Reading an Antibody Interface on a GntR-Family Transcriptional Regulator

The most distinctive residue of this site is an arginine on a target helix, a long, positively charged side chain with acidic neighbors. A binder can approach it with an acid, which pairs with its charge, or with an aromatic ring, which lies against its length. The target is a GntR family transcriptional regulator from Actinomycetes, possibly one domain of it; such proteins bind DNA. The binder is an antibody Fv. Every structure and every outcome described here was computed, and none was measured in a laboratory.

Target: MRVLDALSEDIREGRIGAGERIPSEAELCARFKVARETARRAVRELRERGVVYTEWGKGTFVRSAESNQGDA
Starting binder: VH: QVQLVQSGAEVKKPGSSVKVSCKASGGSFSSALVSWVRQAPGQGLEWMGGINTKKGTTNYAQKFQGRVTITADESTSTAYMELSSLRSEDTAVYYCARFEVTVSRGRGGRKEYELIWGQGTTVTVSS VL: QSALTQPASVSASPGQSITISCTGTSSNVIFLFFVSWYQQHPGKAPKLLIFDGNKRPSGVSHRFSGSKSGNTASLTISGLQAEDEADYYCASGLSFADLVFGTGTKVTVL

The two are predicted to dock like this:
């Protein structure tokens, strides 16, 4: 998956760090010339893996390796 | 080939601070990522934190949050790790490690990831 | 709590193959996003063997291979040799600058 692979590479190489915003779905569509659902699937995969989280109204952000939902 | 040279061994009293330097020499960086990892005697590797040296952004392991400060001076190609409020359990070898990305000519232009380690800095905390 | 679990030790005879597991805990979903493996001989800095789950840097023997499935990464050493006697660590995270290390595995060559 081209969008997912590109975002993953940006994170691994530090172009997008922990706590930083990833491009919006609209920006991903424009950058990769893909339908909105394709961009949405890539972001959903990162979220399901726990790599990113979404703050409603603010965007989608990268988590650190130690942080996760429900950490006690 | 880029080498990382760390500052020399230190003996510290409990409650004090230590600042370890890590200077890159022998080339330019292709990546901005530096990590600090320690290893107490007979123990495993423990990631302390990292820095993006171009952005100045840091990320710290929760265990060290509030006691560790990682900085970098891009003009001298040097990263620093400062650990405060030292205790005896902070006795360890402290390593810096630098991420390097190269494009391999022998592999059709594929990216190669490399991690270069400093020689380690022994910090002993005793009264 | 944020450690990756590895067996404490593994041993085998020269020429055999061994596999070292590296597992995140269910209570802390350690995403196996960027998995790396390190070899460390006594008194030496660690050496990168595997990055991104299964990729070898130039100069690392093809006897080392990595894989991952679900919440477990594995390092396999085939054709075990005396010099493979060392400590082995997995790590996972976003990148080399945001990692969680495994507990470590001592490999003994019999």
């Amino acid at each position: 998956m081209r969008v997912l692979d590109a975002l993953s590479e940006d994170i691994r190489e530090g172009r997008i760090g922990a706590g930083e915003r990833i491009p919006s779905e609209a920006e991903l569509c424009a950058r990769f010339k893909v339908a909105r659902e394709t961009a949405r699937r890539a972001v959903r995969e990162l979220r399901e893996r726990g790599v990113v989280y979404t703050e409603w109204g603010k965007g989608t952000f990268v988590r650190s390796a130690e942080s996760n939902q429900g950490d006690a | 080939q880029v080498q990382l040279v760390q500052s020399g061994a230190e003996v510290k009293k409990p409650g004090s601070s230590v600042k370890v330097s890590c200077k890159a020499s022998g080339g330019s960086f292709s990546s901005a990522l530096v990590s600090w990892v320690r290893q107490a005697p007979g123990q495993g590797l423990e990631w302390m934190g990292g820095i993006n040296t171009k952005k100045g952004t840091t990320n710290y392991a929760q265990k060290f949050q509030g006691r560790v400060t990682i900085t970098a001076d891009e003009s001298t190609s040097t990263a620093y790790m400062e650990l405060s409020s030292l205790r005896s359990e902070d006795t360890a070898v402290y390593y810096c490690a630098r991420f390097e990305v190269t494009v391999s000519r022998g592999r059709g232009g594929r990216k190669e990831y490399e991690l270069i380690w400093g020689q380690g800095t022994t910090v002993t905390v005793s009264s | 709590q944020s450690a990756l679990t590895q067996p404490a030790s593994v041993s085998a005879s020269p020429g055999q193959s061994i596999t070292i597991s590296c597992t995140g805990t269910s209570s802390n979903v350690i995403f196996l996003f960027f998995v790396s493996w390190y070899q460390q001989h006594p008194g030496k800095a660690p050496k990168l063997l595997i990055f991104d789950g299964n990729k070898r840097p130039s100069g690392v023997s093809h006897r080392f291979s990595g894989s991952k499935s679900g919440n477990t990464a594995s390092l396999t050493i085939s054709g075990l040799q005396a010099e493979d006697e060392a400590d082995y660590y997995c790590a996972s995270g976003l990148s080399f600058a945001d990692l969680v290390f495994g507990t470590g595995t001592k490999v003994t060559v019999l």

Numbering is sequential along each chain shown. Binder residues carry the prefix H: or L:, and target residues carry none. The arginine is Arg12. In the starting model L:Asp52 formed a salt bridge with it, while L:Phe33 and L:Phe34 lay against it. On the heavy side, H:Lys111 paired with Glu9 and Glu13, and H:Lys55 with Glu20. Each mutant was compared with the incumbent, the best design so far, and replaced it only if favored.

The first mutant carried H:p.Leu33Phe/L:p.Phe34Leu/L:p.Leu99Val, and it was disfavored by the calculation. H:Phe33 kept its predecessor's place against Glu13 and Gly14. L:Phe34 had covered Arg12, whereas L:Leu34 touched Val51 instead, and L:Val99 only grazed Ala65. Losing an aromatic ring over Arg12 may have hurt, but the three edits cannot be separated.

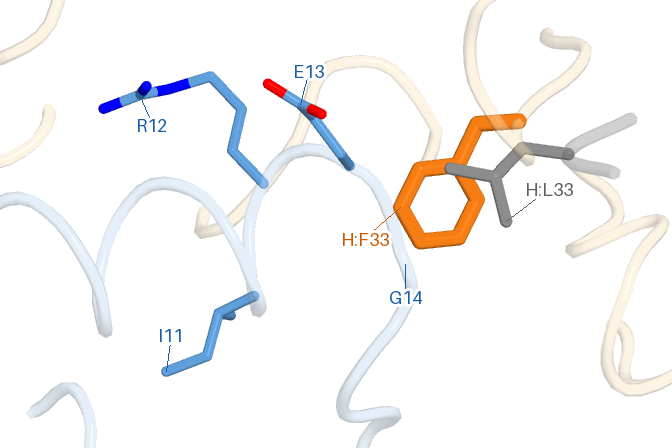
H:p.Leu33Phe beside Arg12, Glu13 and Gly14, with the old side chain gray, the new one orange and the target's residues blue. Here and below, any dashes link polar atoms that lie close in one sampled model; only those that persist from model to model count as bonds in the text.

H:p.Lys111Ile was made next, in CDR-H3. The calculation disfavored it. H:Lys111 had formed salt bridges with Glu9 and Glu13, despite the like charge of Arg15 nearby; H:Ile111 held no steady contact with the target. The likely reason is charge, since isoleucine cannot pair with two acids.

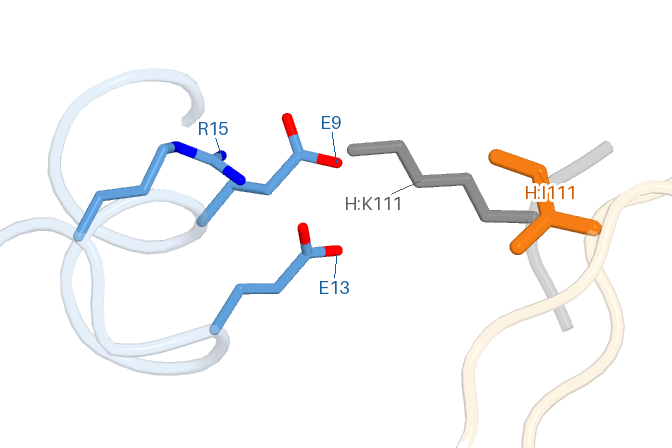
H:p.Lys111Ile, with Glu9, Glu13 and Arg15 of the target.

In CDR-L3, the edit L:p.Ser95Lys was strongly disfavored by the calculation. L:Ser95 had rested on Arg12. The model could not place the lysine reliably, so its contacts cannot be compared, though a second positive charge near Arg12 would be expected to be unwelcome.

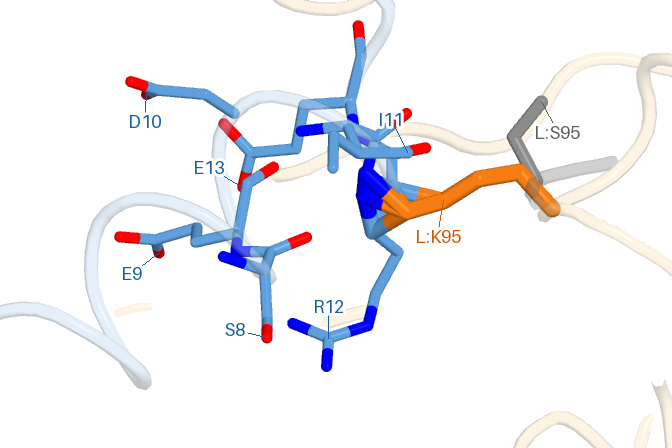
L:p.Ser95Lys in the region of Arg12, Ile11 and Glu13.

With H:p.Phe99Met, the mutant was neither favored nor disfavored by the calculation, and the incumbent stayed. Both side chains lay against Glu13, and the only other change was a lost contact between H:Gln62 and Glu66. Both are sizable and nonpolar, which may be why the swap mattered so little.

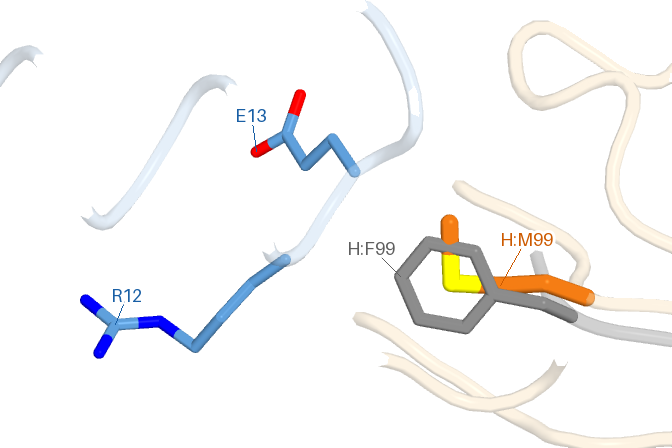
H:p.Phe99Met, with Arg12 and Glu13 of the target.

L:p.Val29Pro, in CDR-L1, was favored by the calculation and became the incumbent. The contacts do not explain this: L:Val29 had merely grazed Asn68, L:Pro29 touched nothing steadily, and H:Lys111 no longer lay close against Glu9 and Glu13. Proline stiffens a backbone, so the gain may have come from the loop itself.

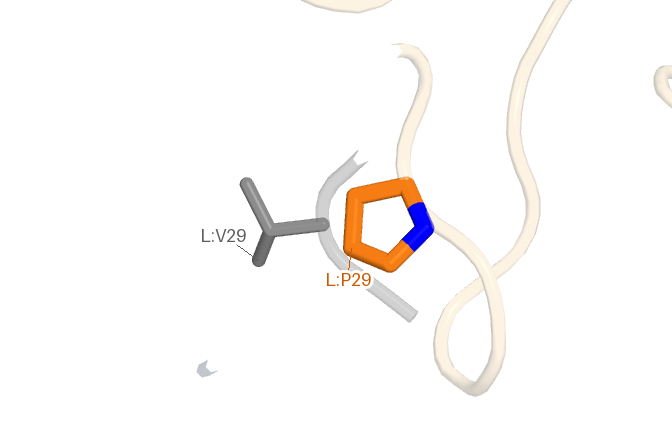
L:p.Val29Pro, with the old binder laid onto the new pose and no target residue close enough to be drawn.

The neighboring edit, L:p.Ile30Asn, was disfavored by the calculation. L:Ile30 had made no steady contact, while L:Asn30 hydrogen-bonded to the backbone of Glu48 and touched Arg49. L:Asn28 also gained a hydrogen bond to Asn68, but the backbone of L:Phe33 lost one to Arg12. On balance, the contacts do not account for the result.

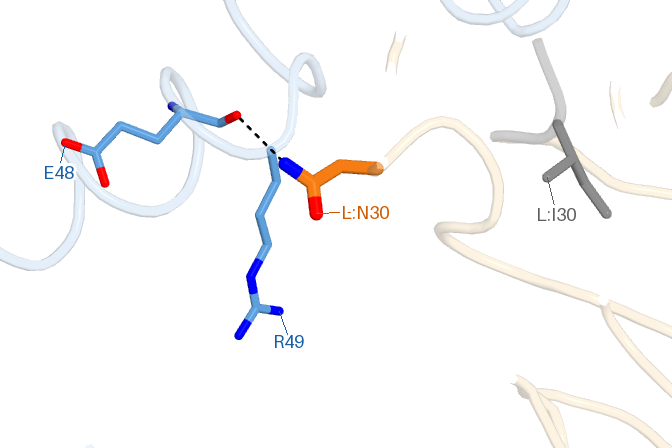
L:p.Ile30Asn near Glu48 and Arg49, with the old binder laid onto the new pose.

A triple mutant, H:p.Phe99Met/L:p.Phe33Gln/L:p.Asp98Asn, was strongly disfavored by the calculation. H:Met99 lost the contact with Glu13. L:Phe33 had covered Ser8, Ile11, Arg12 and Val51; L:Gln33 bonded to Arg49 and kept only Val51 of that group. L:Asn98 gained a hydrogen bond to Ser64. Trading a large nonpolar ring for a polar chain may have cost the most, but the edits came together.

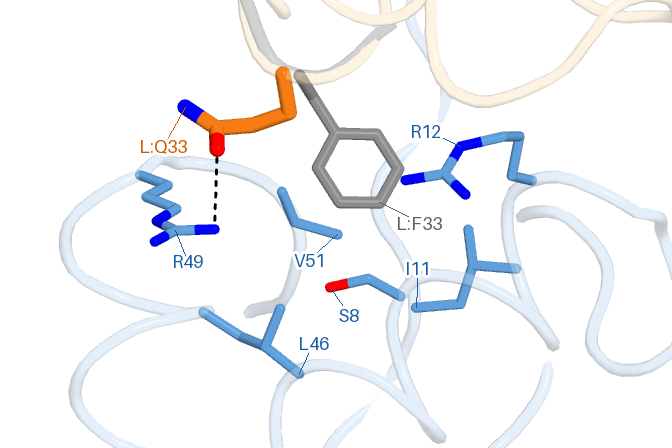
L:p.Phe33Gln among Ser8, Ile11, Arg12, Arg49 and Val51.

L:p.Phe34Tyr added a single hydroxyl, and the calculation strongly disfavored it. Both rings lay against Arg12. H:Lys111 regained its contacts with Glu9 and Glu13, while the backbone of L:Phe33 lost its hydrogen bond to Arg12. The new hydroxyl found no hydrogen-bonding partner on the target, which may be part of the cost.

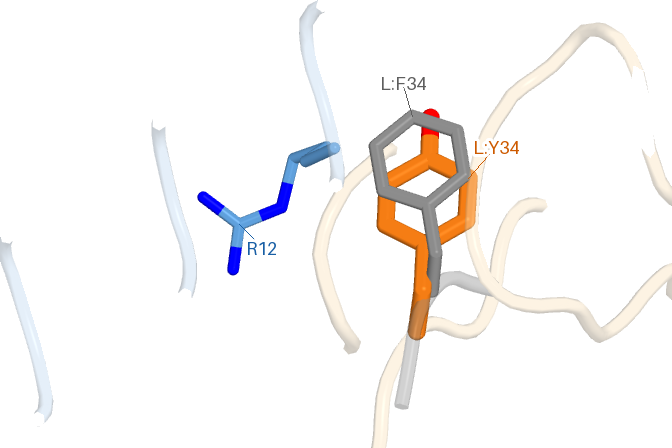
L:p.Phe34Tyr against Arg12.

The same change one position earlier, L:p.Phe33Tyr, was also disfavored by the calculation. L:Tyr33 gained a hydrogen bond to Ser8 and touched Arg49 and Val51, but it gave up the contacts of L:Phe33 with Ile11 and Arg12. The new bond perhaps did not repay that loss.

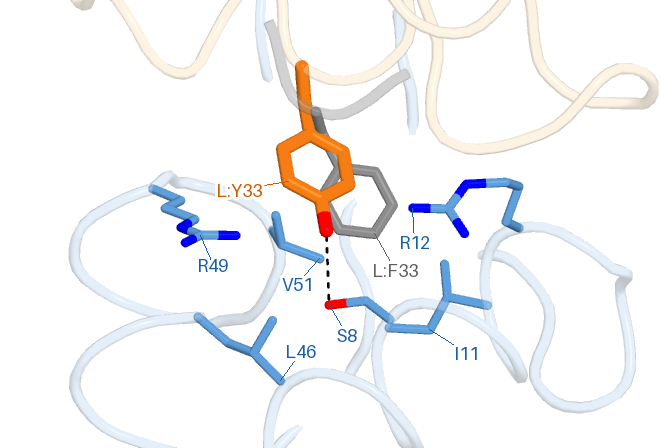
L:p.Phe33Tyr, with Ser8, Ile11, Arg12, Arg49 and Val51.

L:p.Ile30Asn/L:p.Phe33Tyr/L:p.Phe34Tyr put three CDR-L1 edits into one mutant. It was favored by the calculation and became the incumbent, although each edit alone had been disfavored. The binder shifted on the target. L:Asn30 again bonded to the backbone of Glu48, and both tyrosines now hydrogen-bonded to Arg49. H:Phe99 reached Arg12, while H:Tyr113 lost its bond to Glu13. The shift may have given the hydroxyls a polar partner, an advantage that belongs to the set.

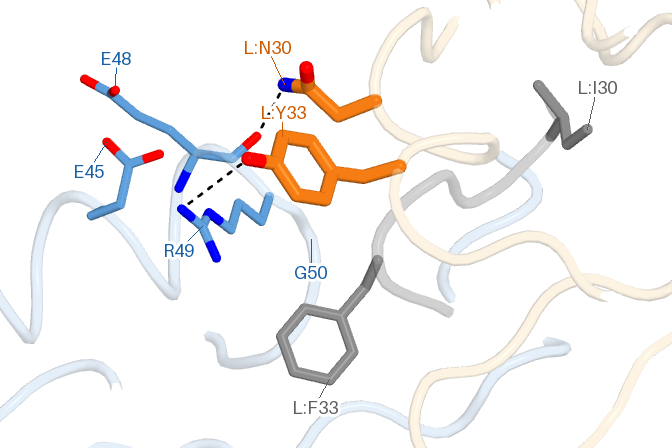
L:p.Ile30Asn and L:p.Phe33Tyr near Glu45, Glu48, Arg49 and Gly50, with the old binder laid onto the new pose.

L:p.Tyr34Gly/L:p.Asp52Tyr/L:p.Ser92Leu was disfavored by the calculation. L:Gly34 lost every steady contact, including the bond to Arg49. L:Tyr52 still lay against Arg12 but could not form the salt bridge of L:Asp52. L:Leu92 gained contacts with Asn68 and Gln69. Two polar or charged links to arginines were gone, a plausible cause that the combination leaves unproven.

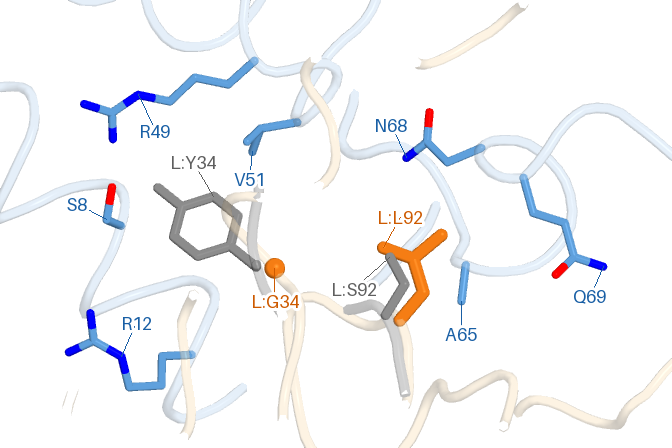
L:p.Tyr34Gly and L:p.Ser92Leu, with Arg49, Val51, Asn68 and Gln69 among the target residues.

L:p.Phe31Trp/L:p.Tyr33Arg/L:p.Ser95Gly was likewise disfavored by the calculation. L:Trp31 kept Gln69 but lost Asn68. L:Arg33 replaced a hydrogen bond to Arg49 with a like charge beside it, which probably hurt. L:Gly95 grazed Ile11 and Arg12 just as the serine had. No single edit can be blamed.

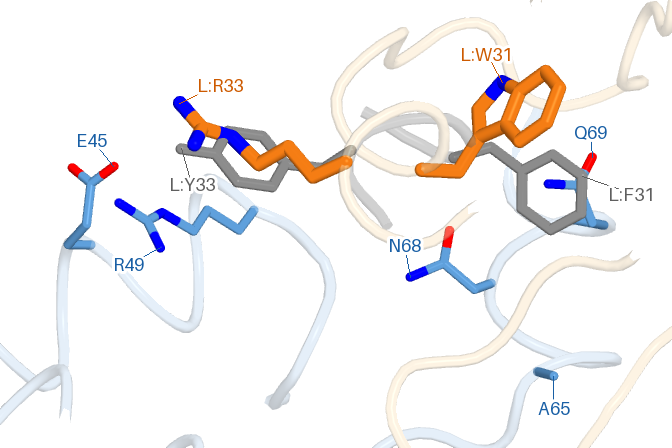
L:p.Phe31Trp and L:p.Tyr33Arg near Arg49, Asn68 and Gln69.

H:p.Phe99Leu returned to CDR-H3, was favored by the calculation and became the incumbent. H:Phe99 had touched Arg12 and Glu13; H:Leu99 kept only Glu13. Elsewhere, H:Tyr113 regained its hydrogen bond to Glu13 and H:Thr57 gained one to Glu20, while L:Phe31 lost Asn68 and Gln69. The smaller side chain may have made room for H:Tyr113.

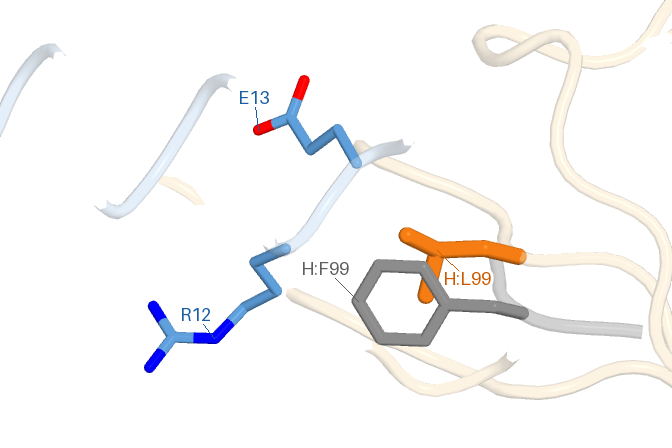
H:p.Phe99Leu, with Arg12 and Glu13 of the target.

L:p.Gly93Asn was strongly disfavored by the calculation. Neither residue did more than graze the target, the glycine at Ala65 and the asparagine at Arg12. Yet L:Tyr34 lost its hydrogen bond to Arg49, and H:Tyr113 its contact with Arg12. A side chain where there had been none may have disturbed the surroundings.

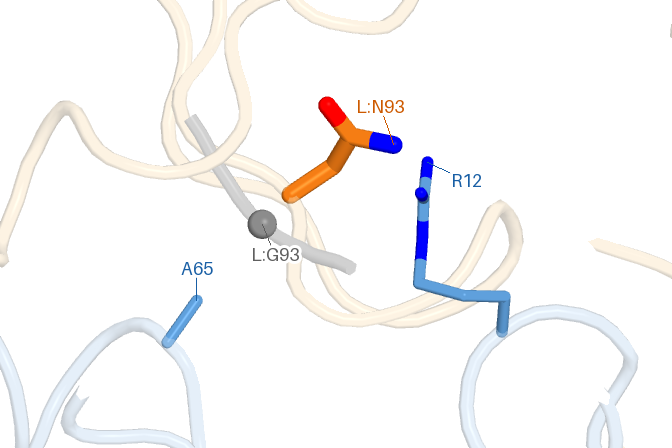
L:p.Gly93Asn, with Arg12 and Ala65 of the target.

L:p.Tyr34Gln/L:p.Gly93Tyr/L:p.Leu99Ser was strongly disfavored by the calculation. L:Gln34 bonded to Arg12 rather than Arg49, and L:Asp52 lost its salt bridge with Arg12. L:Tyr93 grazed Arg12, and L:Ser99 grazed Ala65 as the leucine had. The lost charge pair is a likely contributor, but the edits were not separated.

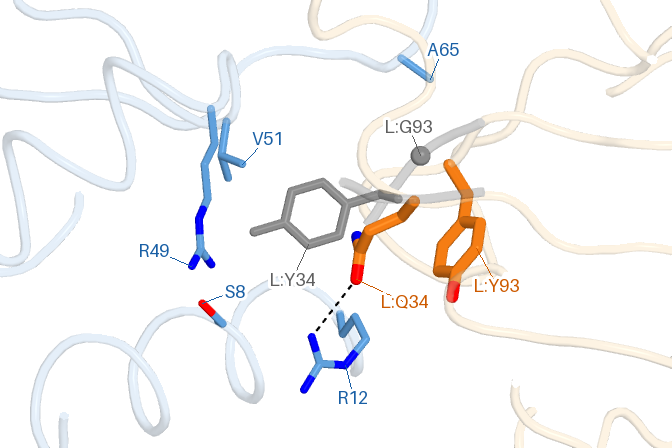
L:p.Tyr34Gln and L:p.Gly93Tyr, with Arg12, Arg49, Val51 and Ala65 among the target residues.

The best design was therefore the one carrying H:p.Phe99Leu/L:p.Val29Pro/L:p.Ile30Asn/L:p.Phe33Tyr/L:p.Phe34Tyr, strongly favored by the calculation over the starting binder.

Final binder: VH: QVQLVQSGAEVKKPGSSVKVSCKASGGSFSSALVSWVRQAPGQGLEWMGGINTKKGTTNYAQKFQGRVTITADESTSTAYMELSSLRSEDTAVYYCARLEVTVSRGRGGRKEYELIWGQGTTVTVSS VL: QSALTQPASVSASPGQSITISCTGTSSNPNFLYYVSWYQQHPGKAPKLLIFDGNKRPSGVSHRFSGSKSGNTASLTISGLQAEDEADYYCASGLSFADLVFGTGTKVTVL

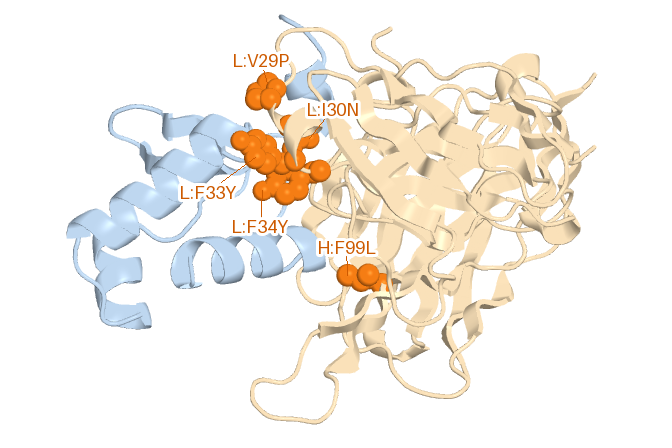
The whole final complex, target pale blue and binder pale orange, with the side chains that differ from the start as orange spheres.

What does this target want from a binder? The predictions favor matching its charges. Glu9 and Glu13 call for a positive side chain at H:111, where isoleucine was disfavored. Arg12 calls for an acid at L:52, though that residue was replaced only alongside other edits. Arg49 suits tyrosines at L:33 and L:34, but only as a set with L:Asn30, since each change alone was disfavored in the earlier pose. At H:99 a nonpolar side chain suffices: leucine was favored in the shifted pose, while methionine made no difference in the earlier one. Proline is favored at L:29, for reasons the contacts do not show. In the final model, H:Asn52 and H:Lys55 also bond to the backbone of Gly14 and Arg15, and L:Leu94 covers Ile11 and Val51; these positions were never varied. The predictions advise against lysine at L:95, near Arg12, and against a side chain at L:93, where asparagine alone was strongly disfavored and tyrosine fared no better in company. Arginine at L:33, beside Arg49, also looks unwise, with the doubt that it was tried only in combination.